# A minibinder against a Rhodobacterales hemin receptor

Target, the hemin receptor or one domain of it: MLTQTEIASIRSSWLAVATDRDRAGEVFYDNLFRTAPETKSMFNTSARVQGRKLMETLAIVVDGLDQFDALLPTLRHLGKTHAALGVRPEHYDIVGATLIKTLRDTAGGKFGPQEDAAWRKAYGTIADIMKAAD

Starting binder, 82 residues: GRLSEAEKERRIEAAKRELQEKAARLTRENPGLRIRAKAVVLGPDEGLVFYKISGPPSAEIRRRLERAREEFLDRAKAIERR

A model of the two together, with the target as the first chain:
């Protein structure tokens, strides 16, 4: 469970990232494909479209951090769908590392160790829920 | 027929607006409640609907919100499969 301080750190850094969501989404997929080029074959739409969908999802998650139970059924469903599409547990690790780097790269100095830890905790919770849904 | 990616996006955005309008109507009709709806569609069965609610919704309001979520997800699934 995230503390109020952890939620505040996430929301503060997210406000900086969300100033230009399209750029943040592009940076994410640039980082992902540079680091794990084998993941390219898992997407059938452009990096721009995928980046927008990811940033919209993050915006929803960040807004819901203080009402997280409302997200659980959808996260469980997404985990089942991803497993059916061939997403493996180690893919969640790759995506998590890429996300943290992207947030650091795009948060304009609003991303230090406290934000890093808070985002890692939030992502780990989400990834665990999605992996367990399979 | 098959829909272009741009046409799918337009229809998904229209569905999101309808969902948001239902939440806005519930907010106007029920003093003490504020309901905002947010949604994203990642694929045909990959929809997320989140209601941020301030105030205590009645059982009737909860049923209306769940019905709206189901309608949105069904519509999004149909759009994405075309």
């Amino acid at each position: 469970m995230l503390t109020q301080t952890e939620i505040a750190s996430i929301r503060s850094s997210w406000l900086a990232v969300a100033t230009d969501r399209d750029r943040a989404g592009e940076v994410f997929y640039d980082n992902l494909f540079r680091t794990a080029p084998e993941t390219k074959s898992m997407f059938n739409t452009s990096a721009r479209v995928q980046g927008r969908k990811l940033m919209e999802t993050l915006a929803i998650v960040v807004d819901g951090l203080d009402q997280f139970d409302a997200l659980l059924p959808t996260l469980r469903h997404l985990g089942k769908t991803h497993a059916a599409l061939g997403v493996r547990p180690e893919h969640y690790d790759i995506v998590g590392a890429t996300l943290i780097k992207t947030l650091r790269d795009t948060a304009g100095g609003k991303f230090g160790p406290q934000e890093d830890a808070a985002w890692r905790k939030a992502y780990g919770t989400i990834a665990d829920i999605m992996k367990a849904a399979d | 027929g098959r829909l272009s990616e741009a046409e799918k996006e337009r229809r998904i955005e229209a569905a999101k607006r309808e969902l948001q309008e239902k939440a806005a109507r519930l907010t106007r009709e029920n003093p003490g409640l504020r309901i905002r709806a947010k949604a994203v569609v990642l694929g045909p069965d990959e929809g997320l609907v989140f209601y941020k609610i301030s105030g205590p919704p009645s059982a009737e309001i909860r049923r209306r919100l769940e019905r709206a979520r189901e309608e949105f997800l069904d519509r999004a699934k149909a759009i994405e499969r075309r």

The site was mostly helical. Target I60, G64, A70, L71 and T74 formed a largely nonpolar patch, with acidic D63 and D66 on one flank and H77, T81 and H82 on another. The binder laid two strands across it, with its helices alongside.

All structures and outcomes here were computed, and none came from an assay. Each mutant was compared with its parent, the best design up to that point.

## The strands and flanking helices

The first mutant changed V to Q at position 40 and L to Y at position 48. On the binder's first strand, V40 had touched target E56, T57 and I60; on the second, L48 had touched I60 and T74. Modeling suggested that the binder lost much of its affinity, and the parent was kept. No reliable bound arrangement emerged. Either larger side chain may have crowded the surface around target I60.

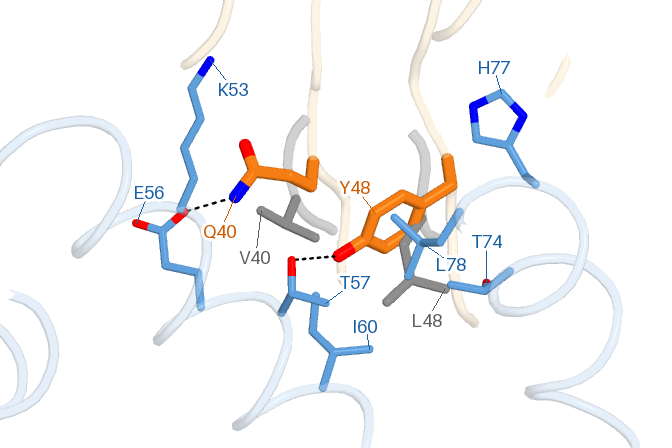
Binder L48Y and V40Q near target T57, I60 and T74, with old side chains gray, new ones orange and target residues blue. Only one of the repeated predictions is pictured each time, with dashes for its possible hydrogen bonds; the text counts only contacts that most of the models share.

Next came K to R at position 52, on the second strand. The lysine had lain against target D63, hydrogen-bonded to its backbone and formed salt bridges with D63 and D66, close to positive R11. The mutant was predicted to bind tighter and became the parent. Arginine kept the same polar partners. Its broad guanidinium group may have engaged them better, though the contacts showed no clear gain.

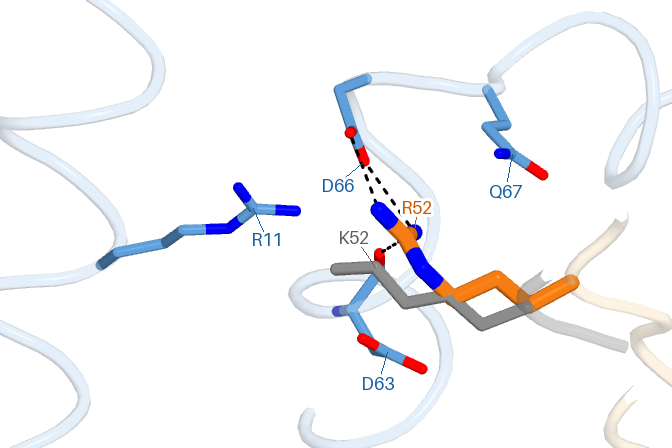
Binder K52R beside target R11, D63 and D66.

K to L at position 16 was paired with F to M at position 50. Binder K16, on the first helix, had grazed target E56, while F50, on the second strand, had covered I60, D63, G64, A70 and L71. After these changes, the binder showed a predicted loss in affinity relative to the parent. Binder L16 had no lasting contact and M50 reached the same patch, while L73 gained, and D45 lost, contact with target H77. A flexible chain may have filled the patch less well than a ring, but neither change was tested alone.

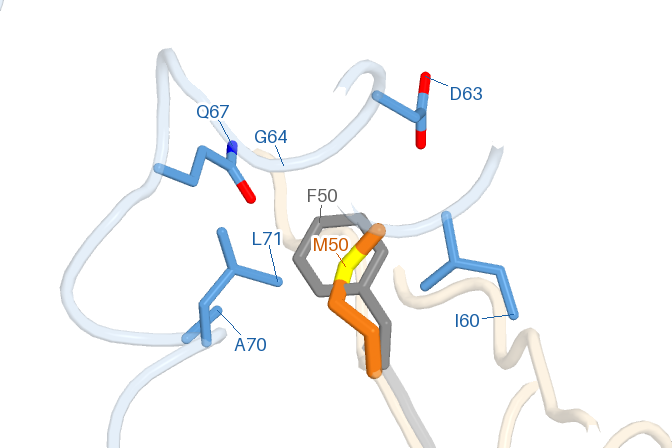
Binder F50M among target I60, G64, A70 and L71.

The next mutant changed Q to R at position 20 and R to M at position 69, one on each helix. Binder Q20 had lacked a steady partner, and R69 had brushed target P73 and T74. The pair was predicted to strengthen binding and was carried forward. Binder M69 settled against P73 and T74, while R20 stayed unengaged. At target H77, packing by binder L73 replaced a backbone hydrogen bond from D45. Methionine plausibly suited the nonpolar proline ring, although the credit could not be divided.

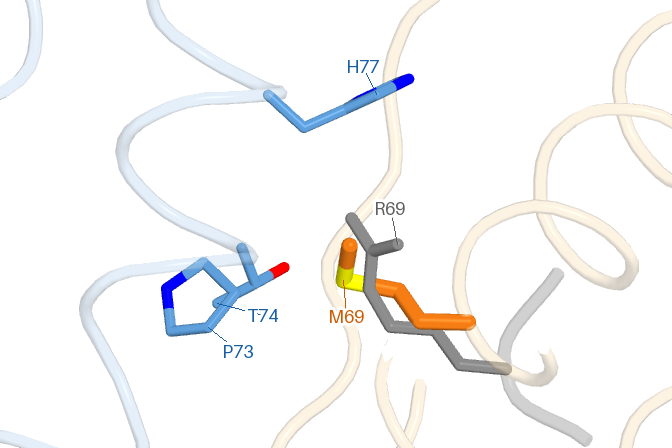
Binder R69M near target P73, T74 and H77.

F to L at position 50 came with E to D at position 66. Binder F50 had occupied the nonpolar patch, and E66, on the second helix, had just reached target P73. Modeling suggested that the binder lost affinity. Leucine kept the ring's partners, but binder D66 made no steady contact and binder R52 lost its salt bridge to target D63. This again hinted that position 50 preferred a broad aromatic side chain.

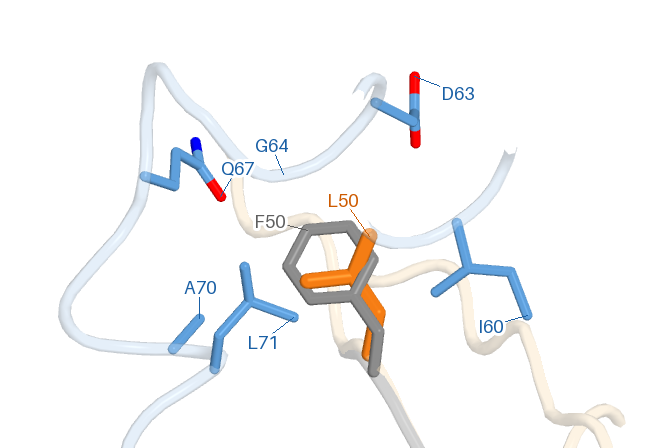
Binder F50L against target I60, D63, A70 and L71.

## Around the turn between the strands

V to A at position 41 was combined with E to L at position 46. Binder V41 had grazed target K53, while E46, early in the second strand, had hydrogen-bonded to H82 and rested against H82 and L85. Against the parent, the mutant was predicted to bind more weakly. Binder A41 still grazed K53, but L46 kept only L85. Leucine's side chain cannot hydrogen-bond to histidine, which may explain part of the loss.

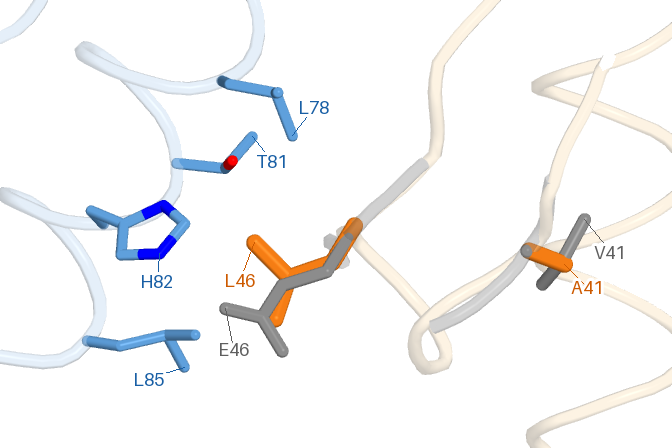
Binder E46L and V41A, with target T81, H82 and L85.

Another mutant changed V to Y at position 40 and M to R at position 69. Binder V40 had sat against target E56, T57 and I60, and M69 against P73 and T74. The binder showed a large loss in predicted affinity and could not be placed confidently on the target. Tyrosine was probably too bulky for the valine's space, though removing the methionine could have contributed.

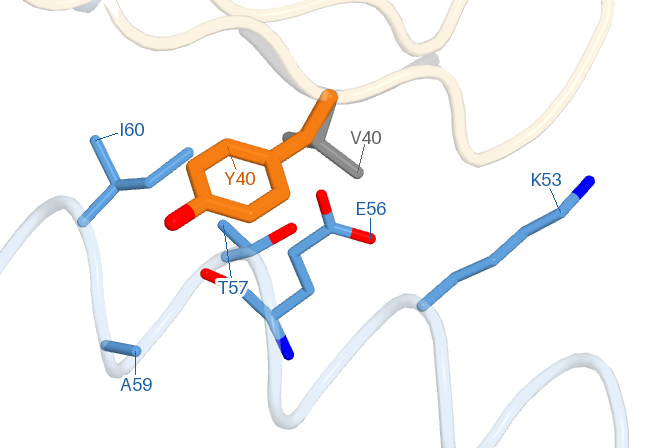
Binder V40Y laid onto the earlier design's pose, near target E56, T57 and I60.

V to S at position 40 was then tried with E to Q at position 46. The valine had touched target E56, T57 and I60, and the glutamate H82 and L85. These changes were predicted to strengthen binding, and the mutant became the parent. Binder S40 gave up I60 but hydrogen-bonded to target T57, and Q46 kept the bond to H82. Binder L42 moved its backbone hydrogen bond from target K53 to Q50 and gained packing against L54 and T57. The small serine may have let the strand settle closer, but its effect was not separated from glutamine's.

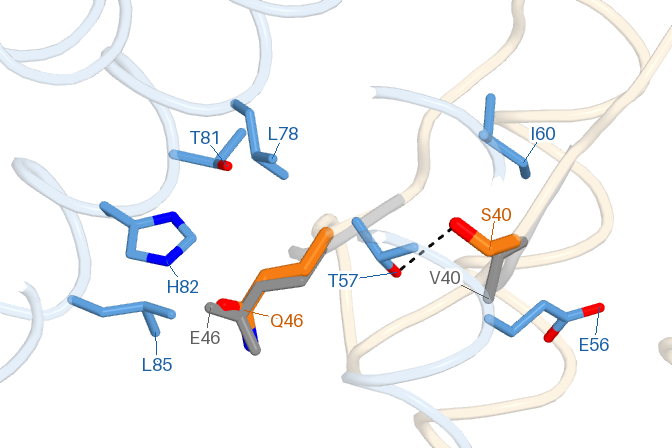
Binder E46Q and V40S, with target E56, T57, H82 and L85.

L to I at position 42 accompanied G to H at position 47. Binder L42 had nestled against target K53, L54 and T57, and G47 had skimmed T74, H77 and L78. Modeling suggested that affinity fell. Binder I42 kept the backbone bond to target Q50 but packed only against T57, and H47 added no firm contact. Isoleucine, branching nearer the backbone, may have fitted this spot poorly.

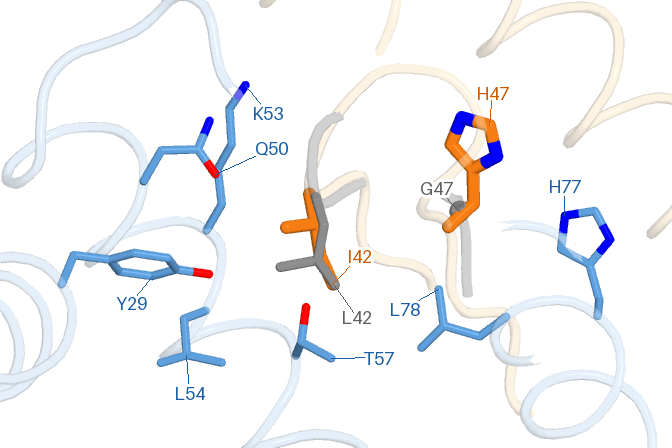
Binder L42I and G47H near target K53, L54, T57 and H77.

## The central patch and its rim

F to Y at position 50 was tested alone. The phenylalanine had contacted target I60, D63, G64, Q67, A70 and L71. Mutant and parent were predicted to bind about equally, so the parent stayed. Tyrosine held the nonpolar partners but not D63 or Q67, and binder Q46 lost its hydrogen bond to target H82. Keeping the ring apparently sufficed, with no net benefit from the hydroxyl.

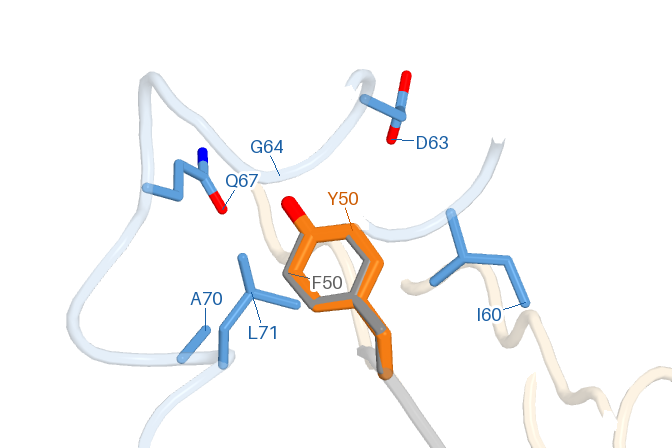
Binder F50Y over target I60, G64, A70 and L71.

L to F at position 42 was paired with R to A at position 52. Binder L42 had touched target K53, L54 and T57, while binder R52 had bridged to D63 and D66 and leaned on Q67. The mutant showed lower predicted affinity than the parent. Binder F42 traded target L54 for L78, and A52 only brushed Q67. Losing the salt bridges and the hydrogen bond to the D63 backbone was a likely cost, though the new ring may also have mattered.

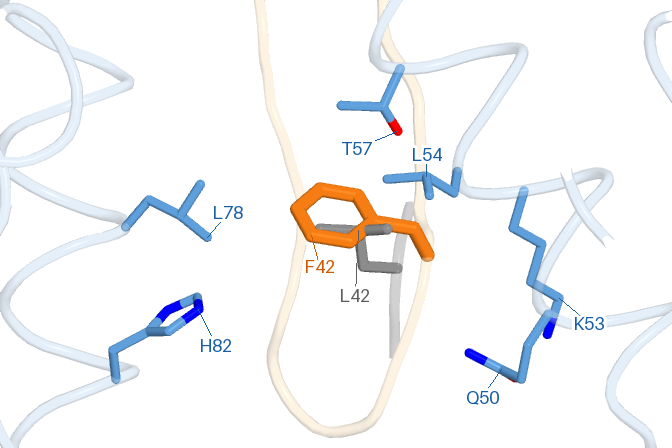
Binder L42F among target K53, L54, T57 and L78.

L to E at position 48 replaced a side chain lying against target I60, T74 and L78. This single change was predicted to weaken binding severely, and no dependable complex emerged. The likely reason was the cost of stripping water from a carboxylate and burying it among largely nonpolar neighbors.

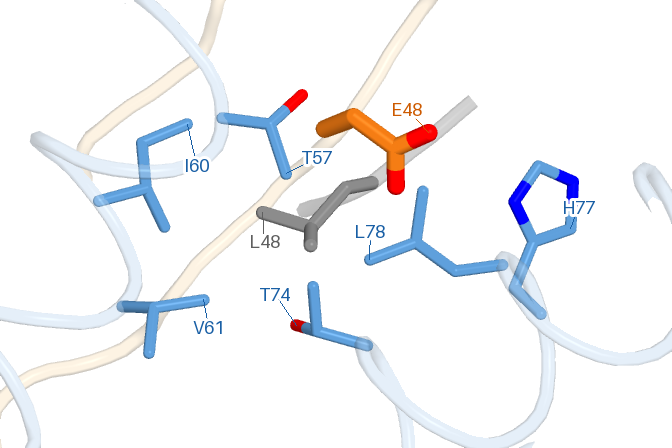
Binder L48E facing target I60, T74 and L78.

D to N at position 45 came with M to R at position 69. Binder D45, in the turn, had touched target T81 and made a backbone hydrogen bond to it; M69 had no steady contact in this parent. Modeling suggested that the binder roughly retained its affinity, and the parent was kept. Binder N45 preserved the T81 contacts, as a backbone bond would allow, and R69 lay against target P73. This tolerance pointed to tyrosine 40 as the likelier problem in the earlier mutant that also restored R69.

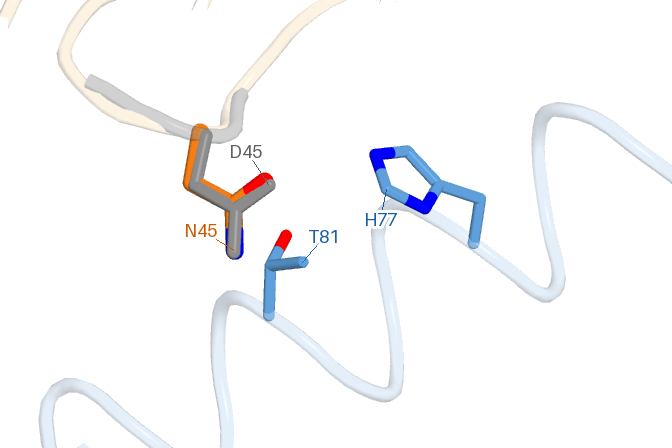
Binder D45N beside target H77 and T81.

K to Y at position 38 was combined with R to N at position 52. Binder K38, on the first strand, had touched target I60 and paired with D63, while binder R52 had paired with D63 and D66. The mutant was predicted to bind more weakly than the parent. Binder Y38 kept I60 and N52 hydrogen-bonded to target D63 and Q67, but the salt bridges were gone. Neutral groups seemed a poor substitute for positive charge on this acidic flank.

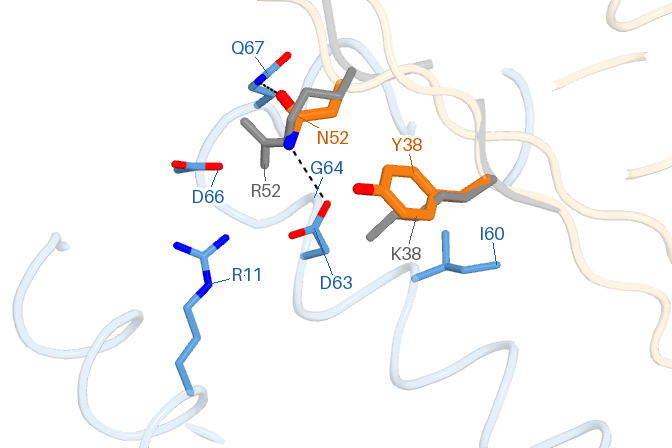
Binder R52N and K38Y near target I60, D63, D66 and Q67.

L to D at position 42 was joined by L to E at position 48. The first leucine had contacted target K53, L54 and T57, and the second I60, T74 and L78. The binder showed a steep loss in computed affinity, and its placement was uncertain. Glutamate 48 had already done comparable damage alone, so the aspartate's share could not be judged.

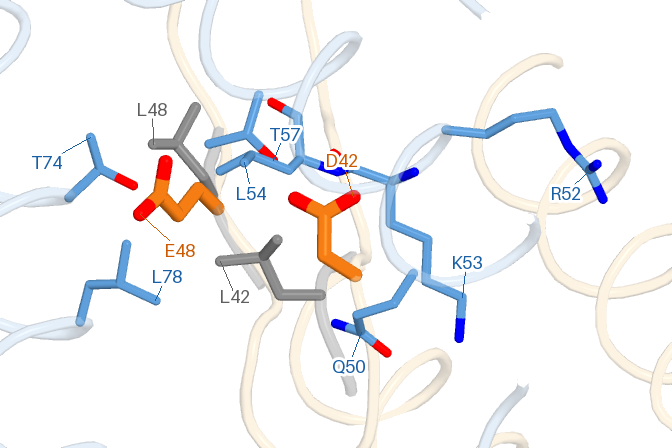
Binder L42D and L48E laid onto the earlier design's pose, near target L54, T57, T74 and L78.

## The charged edges

On the first helix, E to Y at position 9 came with E to A at position 13. Binder E9 had formed a salt bridge with the target's own R52, and E13 had sat near the like charge of target E56. The pair was predicted to leave binding about unchanged and was not kept. Neither new residue held a target contact. Losing an attraction may have offset relieving a repulsion, or both may have mattered little.

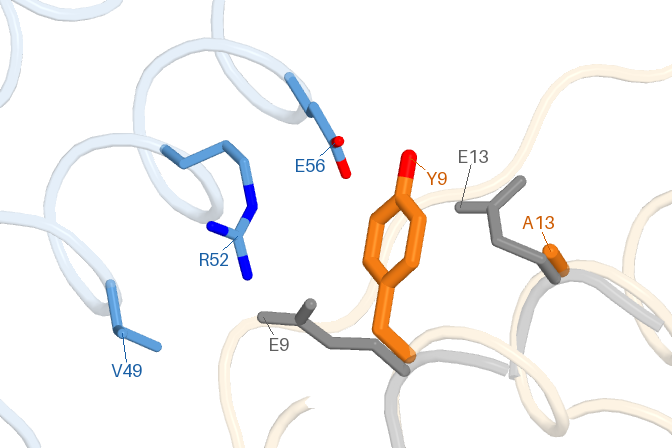
Binder E9Y and E13A near target V49, R52 and E56.

R to K at position 52 restored the binder's original lysine. The arginine had engaged target D63, D66 and Q67. Modeling suggested that affinity was about the same, and the parent stayed. Lysine kept the salt bridge and backbone hydrogen bond with D63 but lost D66 and Q67. Arginine's earlier advantage therefore seemed to depend on the rest of the design.

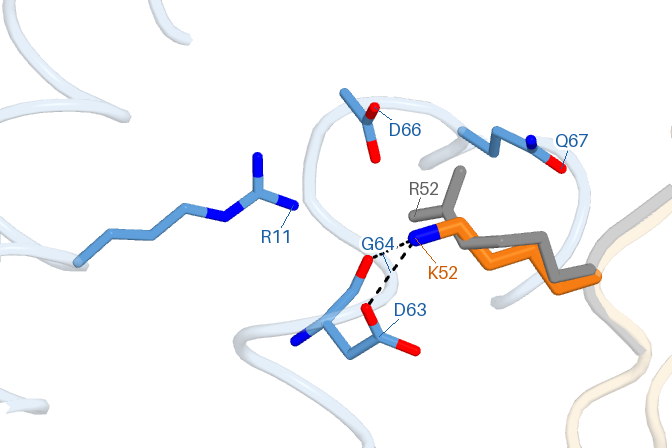
Binder R52K beside target D63, D66 and Q67.

## The whole interface

The best design overall: GRLSEAEKERRIEAAKRELREKAARLTRENPGLRIRAKASVLGPDQGLVFYRISGPPSAEIRRRLERAMEEFLDRAKAIERR

It carried Q to R at position 20, V to S at 40, E to Q at 46, K to R at 52 and R to M at 69. It was predicted to bind far better than the start, with a confidently modeled interface.

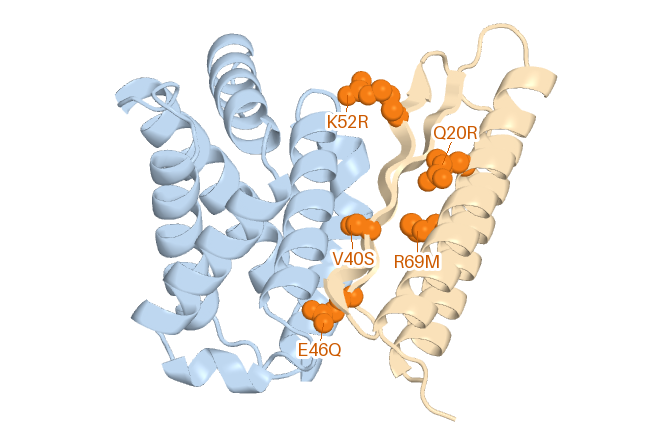
The final complex, with the target pale blue, the binder pale orange and side chains that differ from the start as orange spheres.

The predictions favored a nonpolar core on the binder's strands: leucine at 48 against target I60, T74 and L78, an aromatic ring at 50 over G64, A70 and L71, and leucine at 42 against L54 and T57. Around it, they favored a small residue at binder position 40, such as serine bonding to target T57, a hydrogen-bonding side chain at 46 for target H82, and positive charge at 38 and 52 facing the target's acidic flank. Binder positions 9, 13, 45 and 69 appeared more permissive.

Many of these preferences were inferred from paired changes. The clearest thing to avoid was negative charge at binder position 48. The predictions also disfavored mutants with bulk at 40, no ring at 50 or no positive charge at 52.